Target, adenine phosphoribosyltransferase from Corynebacterium: MSEQALSTFDRAREALDKKTRYVQDFPEKGVLFEDLTPVLGDAESFVAVVDAMAEAAEKLNAEIIGGLDARGFLLGSAVAYKLGLGVLAIRKKGKLPPPVVTQEYELEYGTAALELPSEGIDIAGKNIVLIDDVLATGGTLGAARKLIESCDGHVSGYVLAIEVPGLGGRDNLGDRPVIVVRDPQ

Starting design, a 66-residue minibinder: GEAEEIRSLAEALARVMRHLRRKGILKKSPAEIRAFAFSLTKRQLQAALYAVYLNFPAVFDEPDDQ

Computed backbone of the complex, before any changes:
């Protein structure tokens, strides 16, 4: 390997740094919003991010990739495809026909729920890696883990593209590995 | 200055949290909402508003009804 070669994570971080659209004073004055849409829409950037997340998921011994509704479906399905794995689509409440297994979760600014079908999926005894684009509070990921555990699945870790600092996300998920492609500085 | 920025961010967070309460998404009382929003640092307020937008973008379009 030549000295000019970047690591998989280095390429992904460069792509996130170059292609993320930063919107000052959105959604409110004083907030800097990090819009990943241009990263996903650029082929080189998308591949770089997917490659890094797939490498992380593989190191976490993923047998199934869990994608969080809705943004986690994009990166999660791409990672699953690259690794030759299935994707478990973890849906927001009300998006699946019954019968379902439901897990509510509390955020400091809201309560929501996630669902999986109670029939037709078989994740018992499987290692699932959960994928989403942004780690904020970790509430949605924590709820997804509880939901998976209620079906006898095992969450072996979490892989995210970026992290919002100051919201306690890593601490809320702290008894399993959390890998973030671009950590806050 | 910075104190006014923090106040403005805290007021914005309290406002969007009141909208979430009206929608039944958040169960905190109005007093609890204010106490939470005004307990945060500037960085925490910025992060919280960012996270609320990711989860509930429509609440930022709601009129403030005091």
């Amino acid at each position: 390997m030549s000295e000019q070669a970047l690591s998989t994570f280095d390429r992904a971080r460069e792509a996130l740094d170059k292609k993320t659209r930063y919107v000052q004073d959105f959604p409110e004055k004083g907030v800097l919003f990090e819009d990943l849409t241009p990263v996903l829409g650029d082929a080189e950037s998308f591949v770089a991010v997917v490659d890094a997340m797939a490498e992380a998921a593989e190191k976490l011994n993923a047998e199934i990739i869990g994608g969080l509704d809705a943004r986690g479906f994009l990166l999660g399905s791409a990672v699953a495809y690259k690794l030759g794995l299935g994707v478990l689509a973890i849906r927001k409440k009300g998006k699946l026909p019954p019968p379902v297994v439901t897990q509510e979760y509390e955020l400091e600014y809201g309560t929501a729920a996630l669902e999986l079908p109670s029939e037709g999926i078989d994740i018992a005894g499987k290692n699932i890696v959960l994928i989403d684009d942004v780690l904020a509070t970790g509430g949605t990921l924590g709820a997804a883990r509880k939901l998976i555990e209620s079906c006898d699945g095992h969450v072996s870790g979490y892989v995210l593209a970026i992290e919002v600092p100051g919201l306690g996300g890593r601490d809320n998920l702290g008894d399993r590995p959390v890998i973030v492609v671009r950590d806050p500085q | 200055g910075e104190a006014e920025e923090i106040r403005s961010l805290a007021e914005a967070l309290a406002r969007v949290m009141r909208h979430l309460r009206r929608k039944g998404i958040l169960k905190k009382s109005p007093a609890e909402i204010r106490a939470f929003a005004f307990s945060l640092t500037k960085r925490q307020l910025q992060a919280a508003l960012y996270a609320v937008y990711l989860n509930f973008p429509a609440v930022f379009d709601e009129p403030d009804d005091q």

The site on the target consisted mostly of loops and strands. It included the stretch from Phe26 to Glu34, a largely hydrophobic patch formed by Val134, Val164, Pro165 and Leu167, and the segment from Leu107 to Thr111. The binder's third helix reached all three regions, with further contacts coming from its other helices and its loops. All structures and outcomes described here were computed by structure prediction, and no binding was measured.

Each variant carried one replacement in the binder and was compared with the parent, meaning the best design up to that point.

## Variant 1: L26R

With L26R, affinity for the target was predicted to stay about where it was. Leu26, in a binder loop, had rested against target Tyr109 and Gly110. Arginine kept the Tyr109 contact, gave up Gly110 and reached target Glu108, hydrogen bonding to its backbone. The new polar contact may simply have offset the lost packing, and the starting design remained the parent.

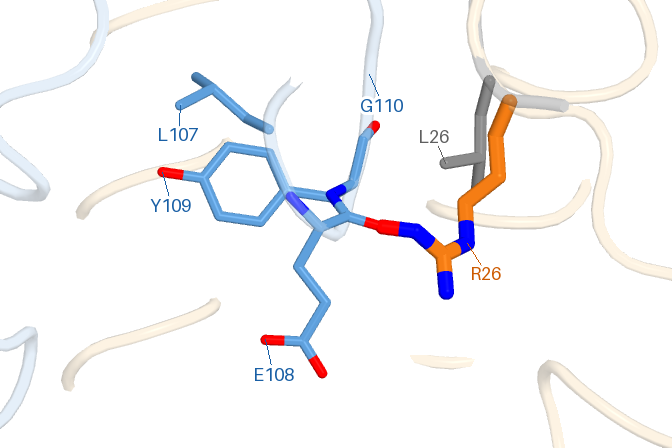
L26R beside target Glu108, Tyr109 and Gly110, with the old side chain in gray, the new one in orange and target residues in blue. The close-ups each come from a single predicted structure, whose polar contacts are dashed; a bond that most other predictions lack is treated as absent in the text.

## Variant 2: A48Y

Predicted binding strength for A48Y was far higher than for the parent. Ala48, on the binder's third helix, had only grazed target Tyr109 and Leu167. Tyrosine packed against both and against Glu108 as well. The ring probably filled a space between two target loops that a methyl group could not span. A48Y was carried forward.

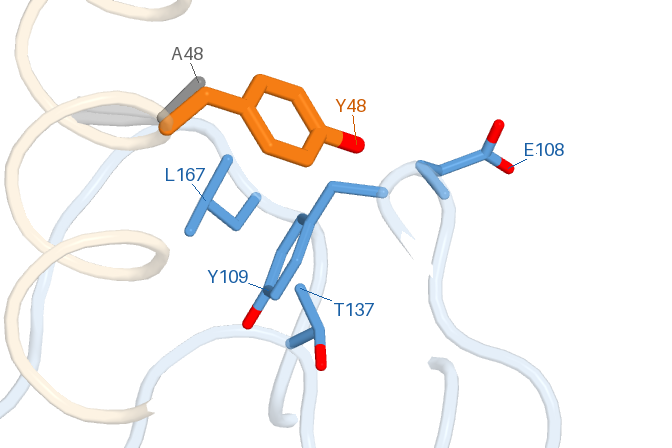
A48Y among target Glu108, Tyr109, Thr137 and Leu167.

## Variant 3: L54D

Once L54D was made, the binder was expected to bind less well. Leu54, late in the third helix, had lain against target Phe33, Arg71 and Val134. Aspartate formed a salt bridge with Arg71 but lost both hydrophobic partners. The charge pair apparently did not repay the lost packing and the cost of partly burying a carboxylate. Leu54 was retained.

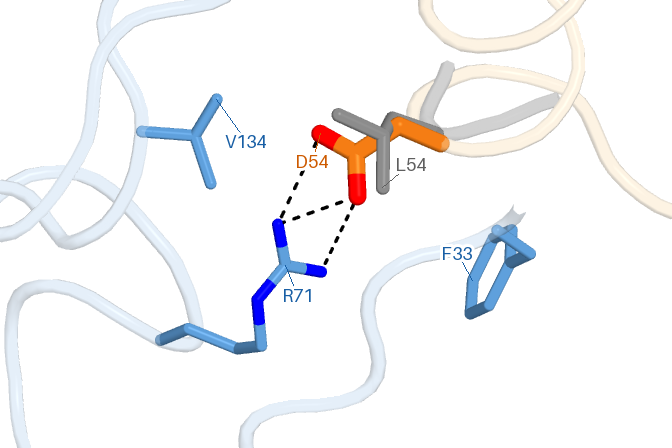
L54D with target Phe33, Arg71 and Val134.

## Variant 4: L9M

L9M made predicted binding weaker. At this position on the binder's first helix, leucine and methionine both touched target Gly30. Elsewhere, a salt bridge between binder Lys28 and target Glu108 disappeared, with no evident link to the replacement. The local contacts did not explain the decline, and Leu9 stayed.

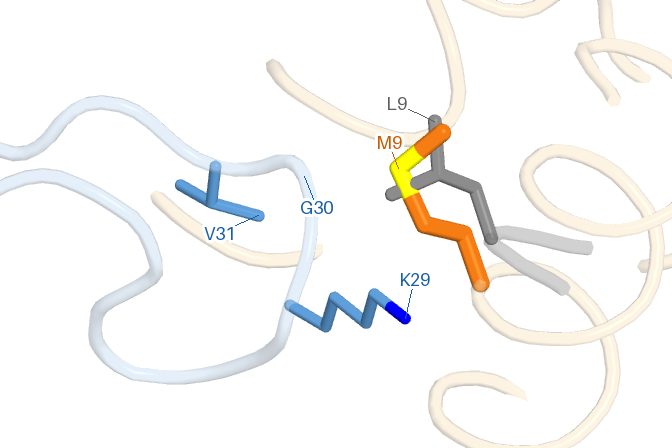
L9M near target Lys29, Gly30 and Val31.

## Variant 5: Y50M

Set against the parent, Y50M was computed to bind about equally well. Tyr50, on the third helix, had contacted target Phe33 and Val164 and hydrogen bonded to the backbone of Glu34. Methionine kept only the Phe33 contact. This suggested that the aromatic ring and its hydrogen bond brought little net benefit over a flexible nonpolar chain. The parent was unchanged.

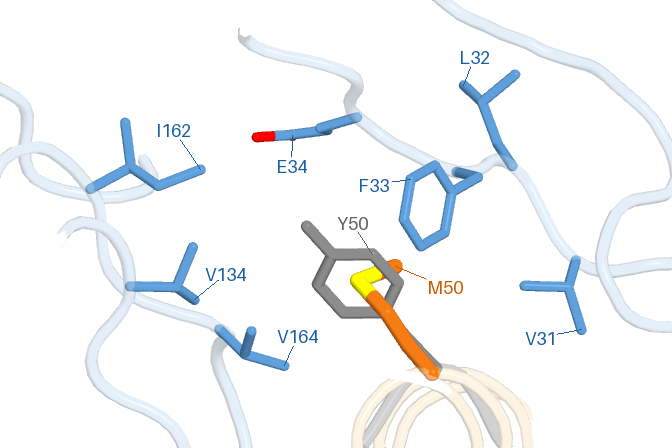
Y50M with target Val31, Phe33, Glu34 and Val164.

## Variant 6: Q46Y

Predicted binding after Q46Y was sharply reduced. Gln46, on the third helix, had made a hydrogen bond to the backbone of target Gly30. The variant could not be placed reliably on the target, so its contacts were unknown. A bulky, rigid ring may have been hard to accommodate so near the target backbone. The replacement was dropped.

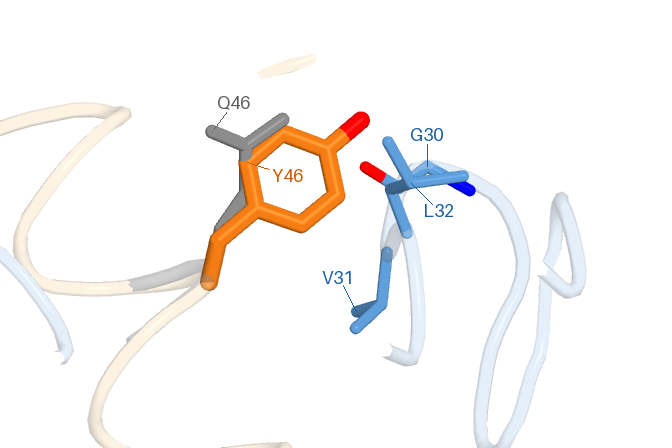
Q46Y, laid onto the parent's pose, beside target Gly30, Val31 and Leu32.

## Variant 7: A47G

With A47G, affinity was predicted to increase. Ala47, on the third helix, had pressed against target Leu167, whereas glycine only brushed Val164, Pro165 and Leu167. Binder Ile25 also gained a further backbone hydrogen bond to target Thr111. Glycine usually costs a helix some stability, but removing the methyl group may have let the binder settle more closely into the site. The parent became A47G+A48Y.

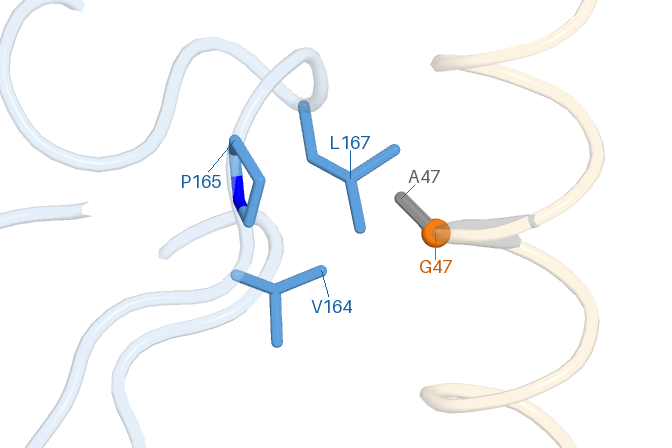
A47G facing target Val164, Pro165 and Leu167.

## Variant 8: G47L

Modelled binding strength for G47L was far lower than for the parent. Binder Gly47 had sat just within reach of target Val164, Pro165 and Leu167, and with leucine no trustworthy arrangement of the complex emerged. Leucine matched those nonpolar neighbors chemically, so lack of room was the likelier problem. Gly47 was kept.

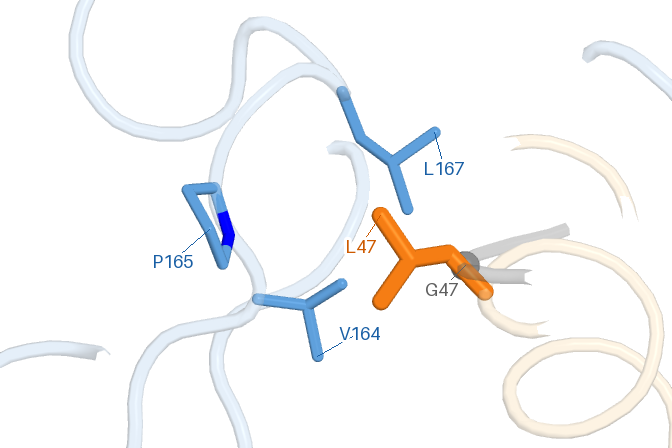
G47L facing target Val164, Pro165 and Leu167.

## Variant 9: Q46K

Once Q46K was made, the binder was expected to bind about as well as before. Lysine preserved the hydrogen bond that binder Gln46 had made to the backbone of target Gly30, and added some packing on the same residue. Taken with Q46Y, this suggested that the position suited a slender, flexible hydrogen bond donor, charged or not. The parent kept glutamine.

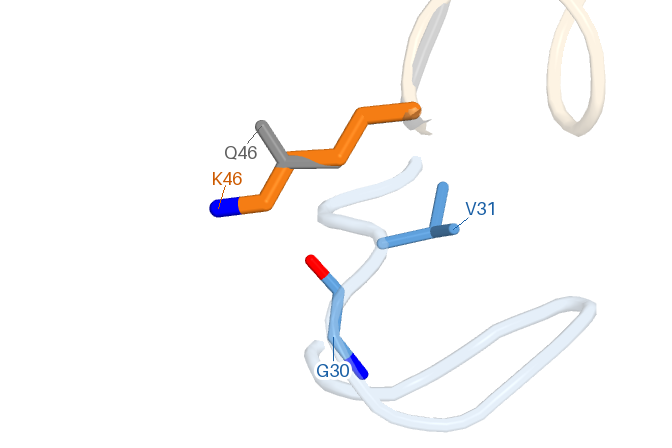
Q46K beside target Gly30 and Val31.

## Variant 10: V52Y

V52Y weakened predicted binding. Val52, on the third helix, had been one of several binder residues around target Tyr109. Tyrosine kept that contact and added a hydrogen bond to the Tyr109 backbone, while binder Gln44, Tyr48 and Tyr50 picked up packing with target Gly166, Thr137 and Glu34, respectively.

However, binder Met17 and Leu20 lost touch with target Tyr109, and binder Ile25 lost its extra hydrogen bond to target Thr111. The larger ring seemed to have displaced contacts worth more than those it created, and Val52 stayed.

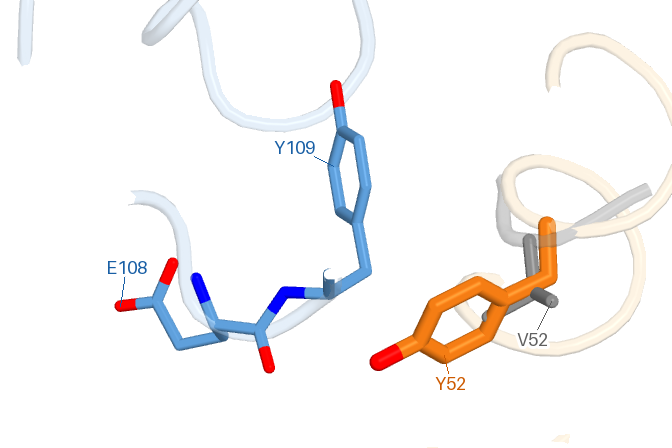
V52Y next to target Glu108 and Tyr109.

## Variant 11: Y53A

Set against the parent, Y53A was computed to bind far worse. Tyr53, on the third helix, had nestled against target Phe26, Pro27 and Phe33. Alanine still touched the last two but no longer reached Phe26. Binder Leu9 and Met17 also lost their respective contacts with target Gly30 and Tyr109. The ring probably both filled this aromatic patch and steadied the binder as a whole, and it was retained.

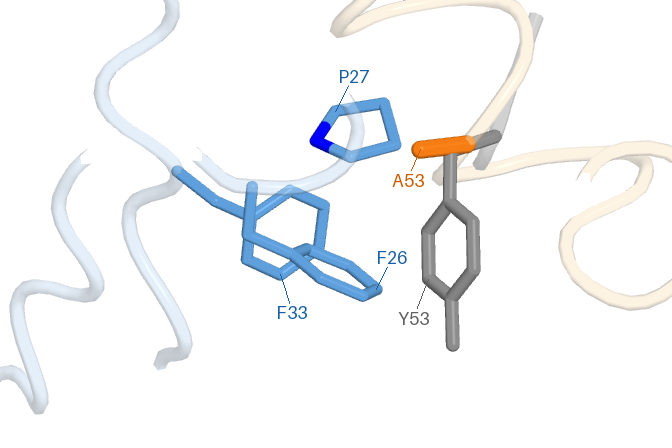
Y53A with target Phe26, Pro27 and Phe33.

## Variant 12: Y50I

Predicted binding after Y50I was improved. Isoleucine gave up the hydrogen bond from binder Tyr50 to target Glu34, kept the contacts with target Phe33 and Val164, and added Val31. Methionine had reached only Phe33 in an earlier parent, so the compact, branched shape appeared to matter beyond hydrophobicity alone. The parent became A47G+A48Y+Y50I.

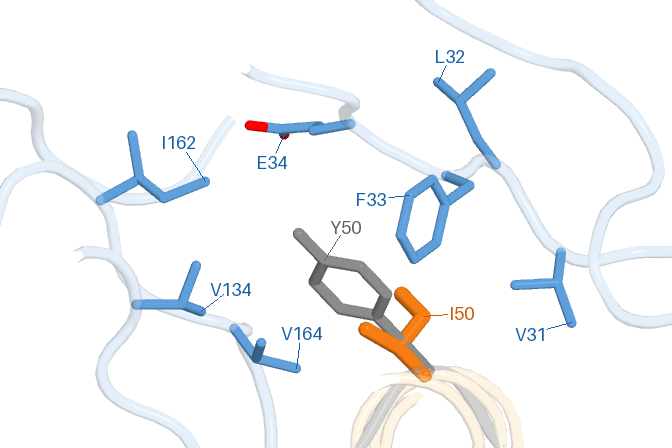
Y50I with target Val31, Phe33, Glu34 and Val164.

## Variant 13: I25V

With I25V, affinity was predicted to hold roughly steady. In this binder loop, both residues lay against target Gly110 and made the same backbone hydrogen bonds to Thr111. Because those bonds came from the main chain, one carbon fewer in the side chain presumably mattered little. Ile25 remained.

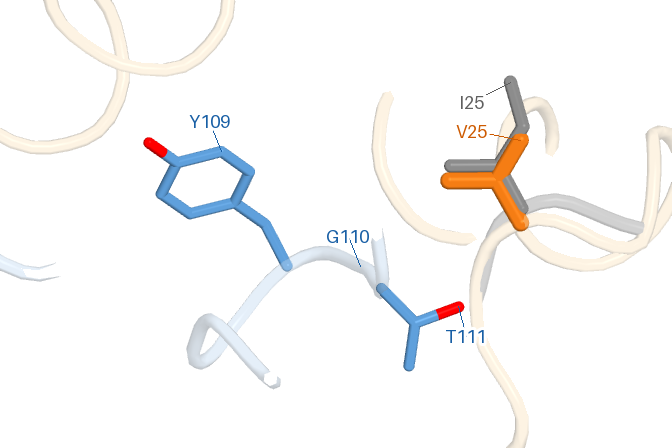
I25V alongside target Tyr109, Gly110 and Thr111.

## Variant 14: Y48F

Modelled binding strength for Y48F was about level with the parent. Like binder Tyr48, phenylalanine contacted target Glu108, Tyr109 and Leu167, which pointed to the ring, more than the hydroxyl, as the source of the gain from A48Y. The salt bridge from binder Lys28 to target Glu108 was lost at no apparent cost, making it a doubtful explanation for the L9M result. Tyr48 was kept.

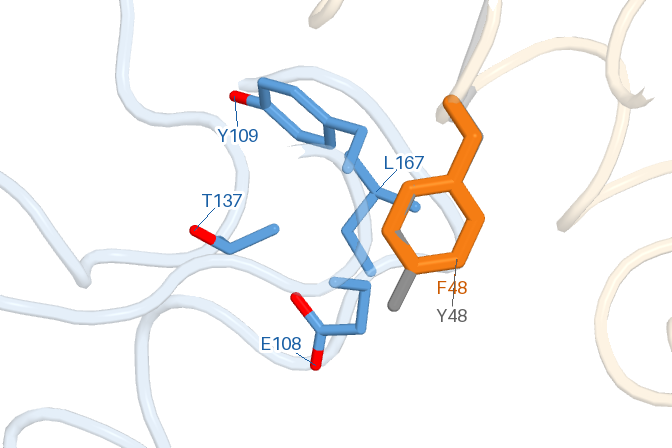
Y48F among target Glu108, Tyr109, Thr137 and Leu167.

## Variant 15: G47V

Once G47V was made, the binder was expected to bind much less well. Valine made fuller contact with target Val164 and Leu167 than glycine had. At the same time, binder Ile50 came away from target Val164, and binder Ile25 lost its extra hydrogen bond to target Thr111. The branched side chain may have acted as a wedge between helix and target. It was not carried forward.

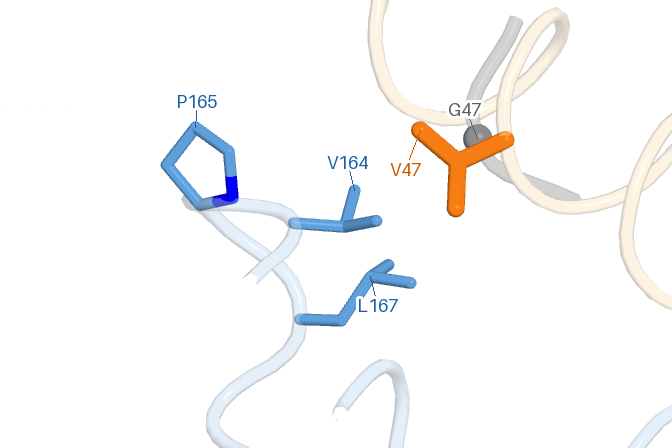
G47V facing target Val164, Pro165 and Leu167.

## Variant 16: G47W

G47W made predicted binding far weaker. Where glycine had made only glancing contact, tryptophan reached target Val134, Ala136, Val164 and Leu167. Yet binder Ile25 lost both kinds of backbone hydrogen bond to target Thr111, and binder Leu26 left target Gly110. As with valine, local packing seemed to come at the expense of the fit elsewhere. The parent was unchanged.

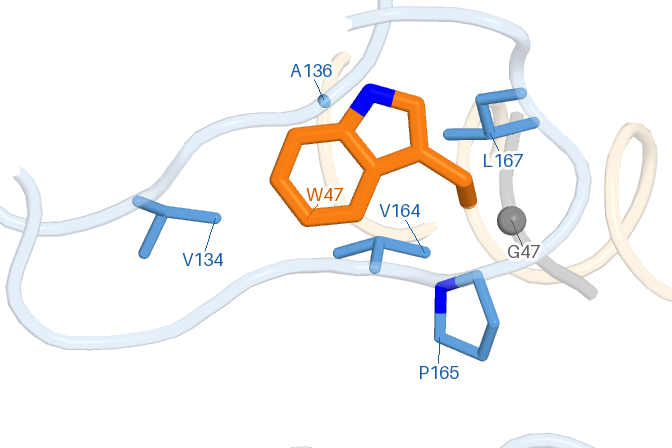
G47W with target Val134, Ala136, Val164, Pro165 and Leu167.

## The best design and what the target favored

The highest-ranked design was A47G+A48Y+Y50I. It was predicted to bind far better than the starting design, and its interface was modelled with confidence.

Final sequence: GEAEEIRSLAEALARVMRHLRRKGILKKSPAEIRAFAFSLTKRQLQGYLIAVYLNFPAVFDEPDDQ

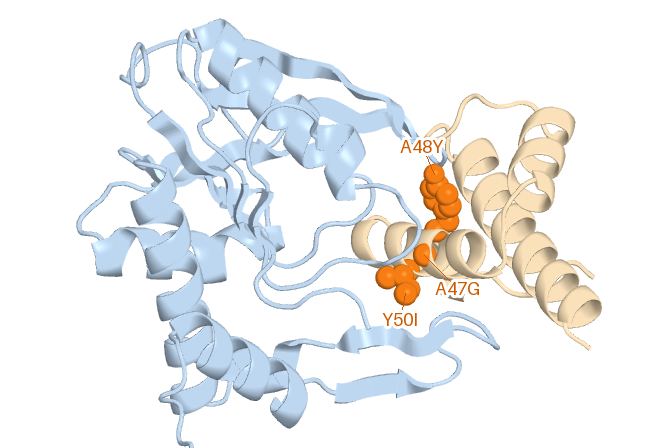
The whole final complex, with the target in pale blue, the binder in pale orange and the replacements A47G+A48Y+Y50I as orange spheres.

The predictions favored a third helix whose side chains matched the room available at each position. Binder position 48 did best with an aromatic ring, tyrosine or phenylalanine, against target Tyr109 and Leu167, while position 47 next to it did best with glycine. Toward target Phe33, the preferred binder residues were a branched hydrophobic Ile50, an aromatic Tyr53 and a nonpolar Leu54. Position 46 accepted a flexible donor, glutamine or lysine, for the backbone of target Gly30.

Around target Tyr109, the predictions preferred valine to tyrosine at binder position 52, which left binder Met17 and Leu20 in contact. The binder loop tolerated valine at 25 or arginine at 26, but several poorer variants lost backbone hydrogen bonding between that loop and target Thr111.

The predictions argued against added bulk at binder position 47, tyrosine at 46 or 52, removal of the ring at 53, aspartate at 54 and, for unclear reasons, methionine at 9. A new salt bridge, hydrogen bond or packing contact was not enough on its own, and the favored replacements were those that left the rest of the interface in place.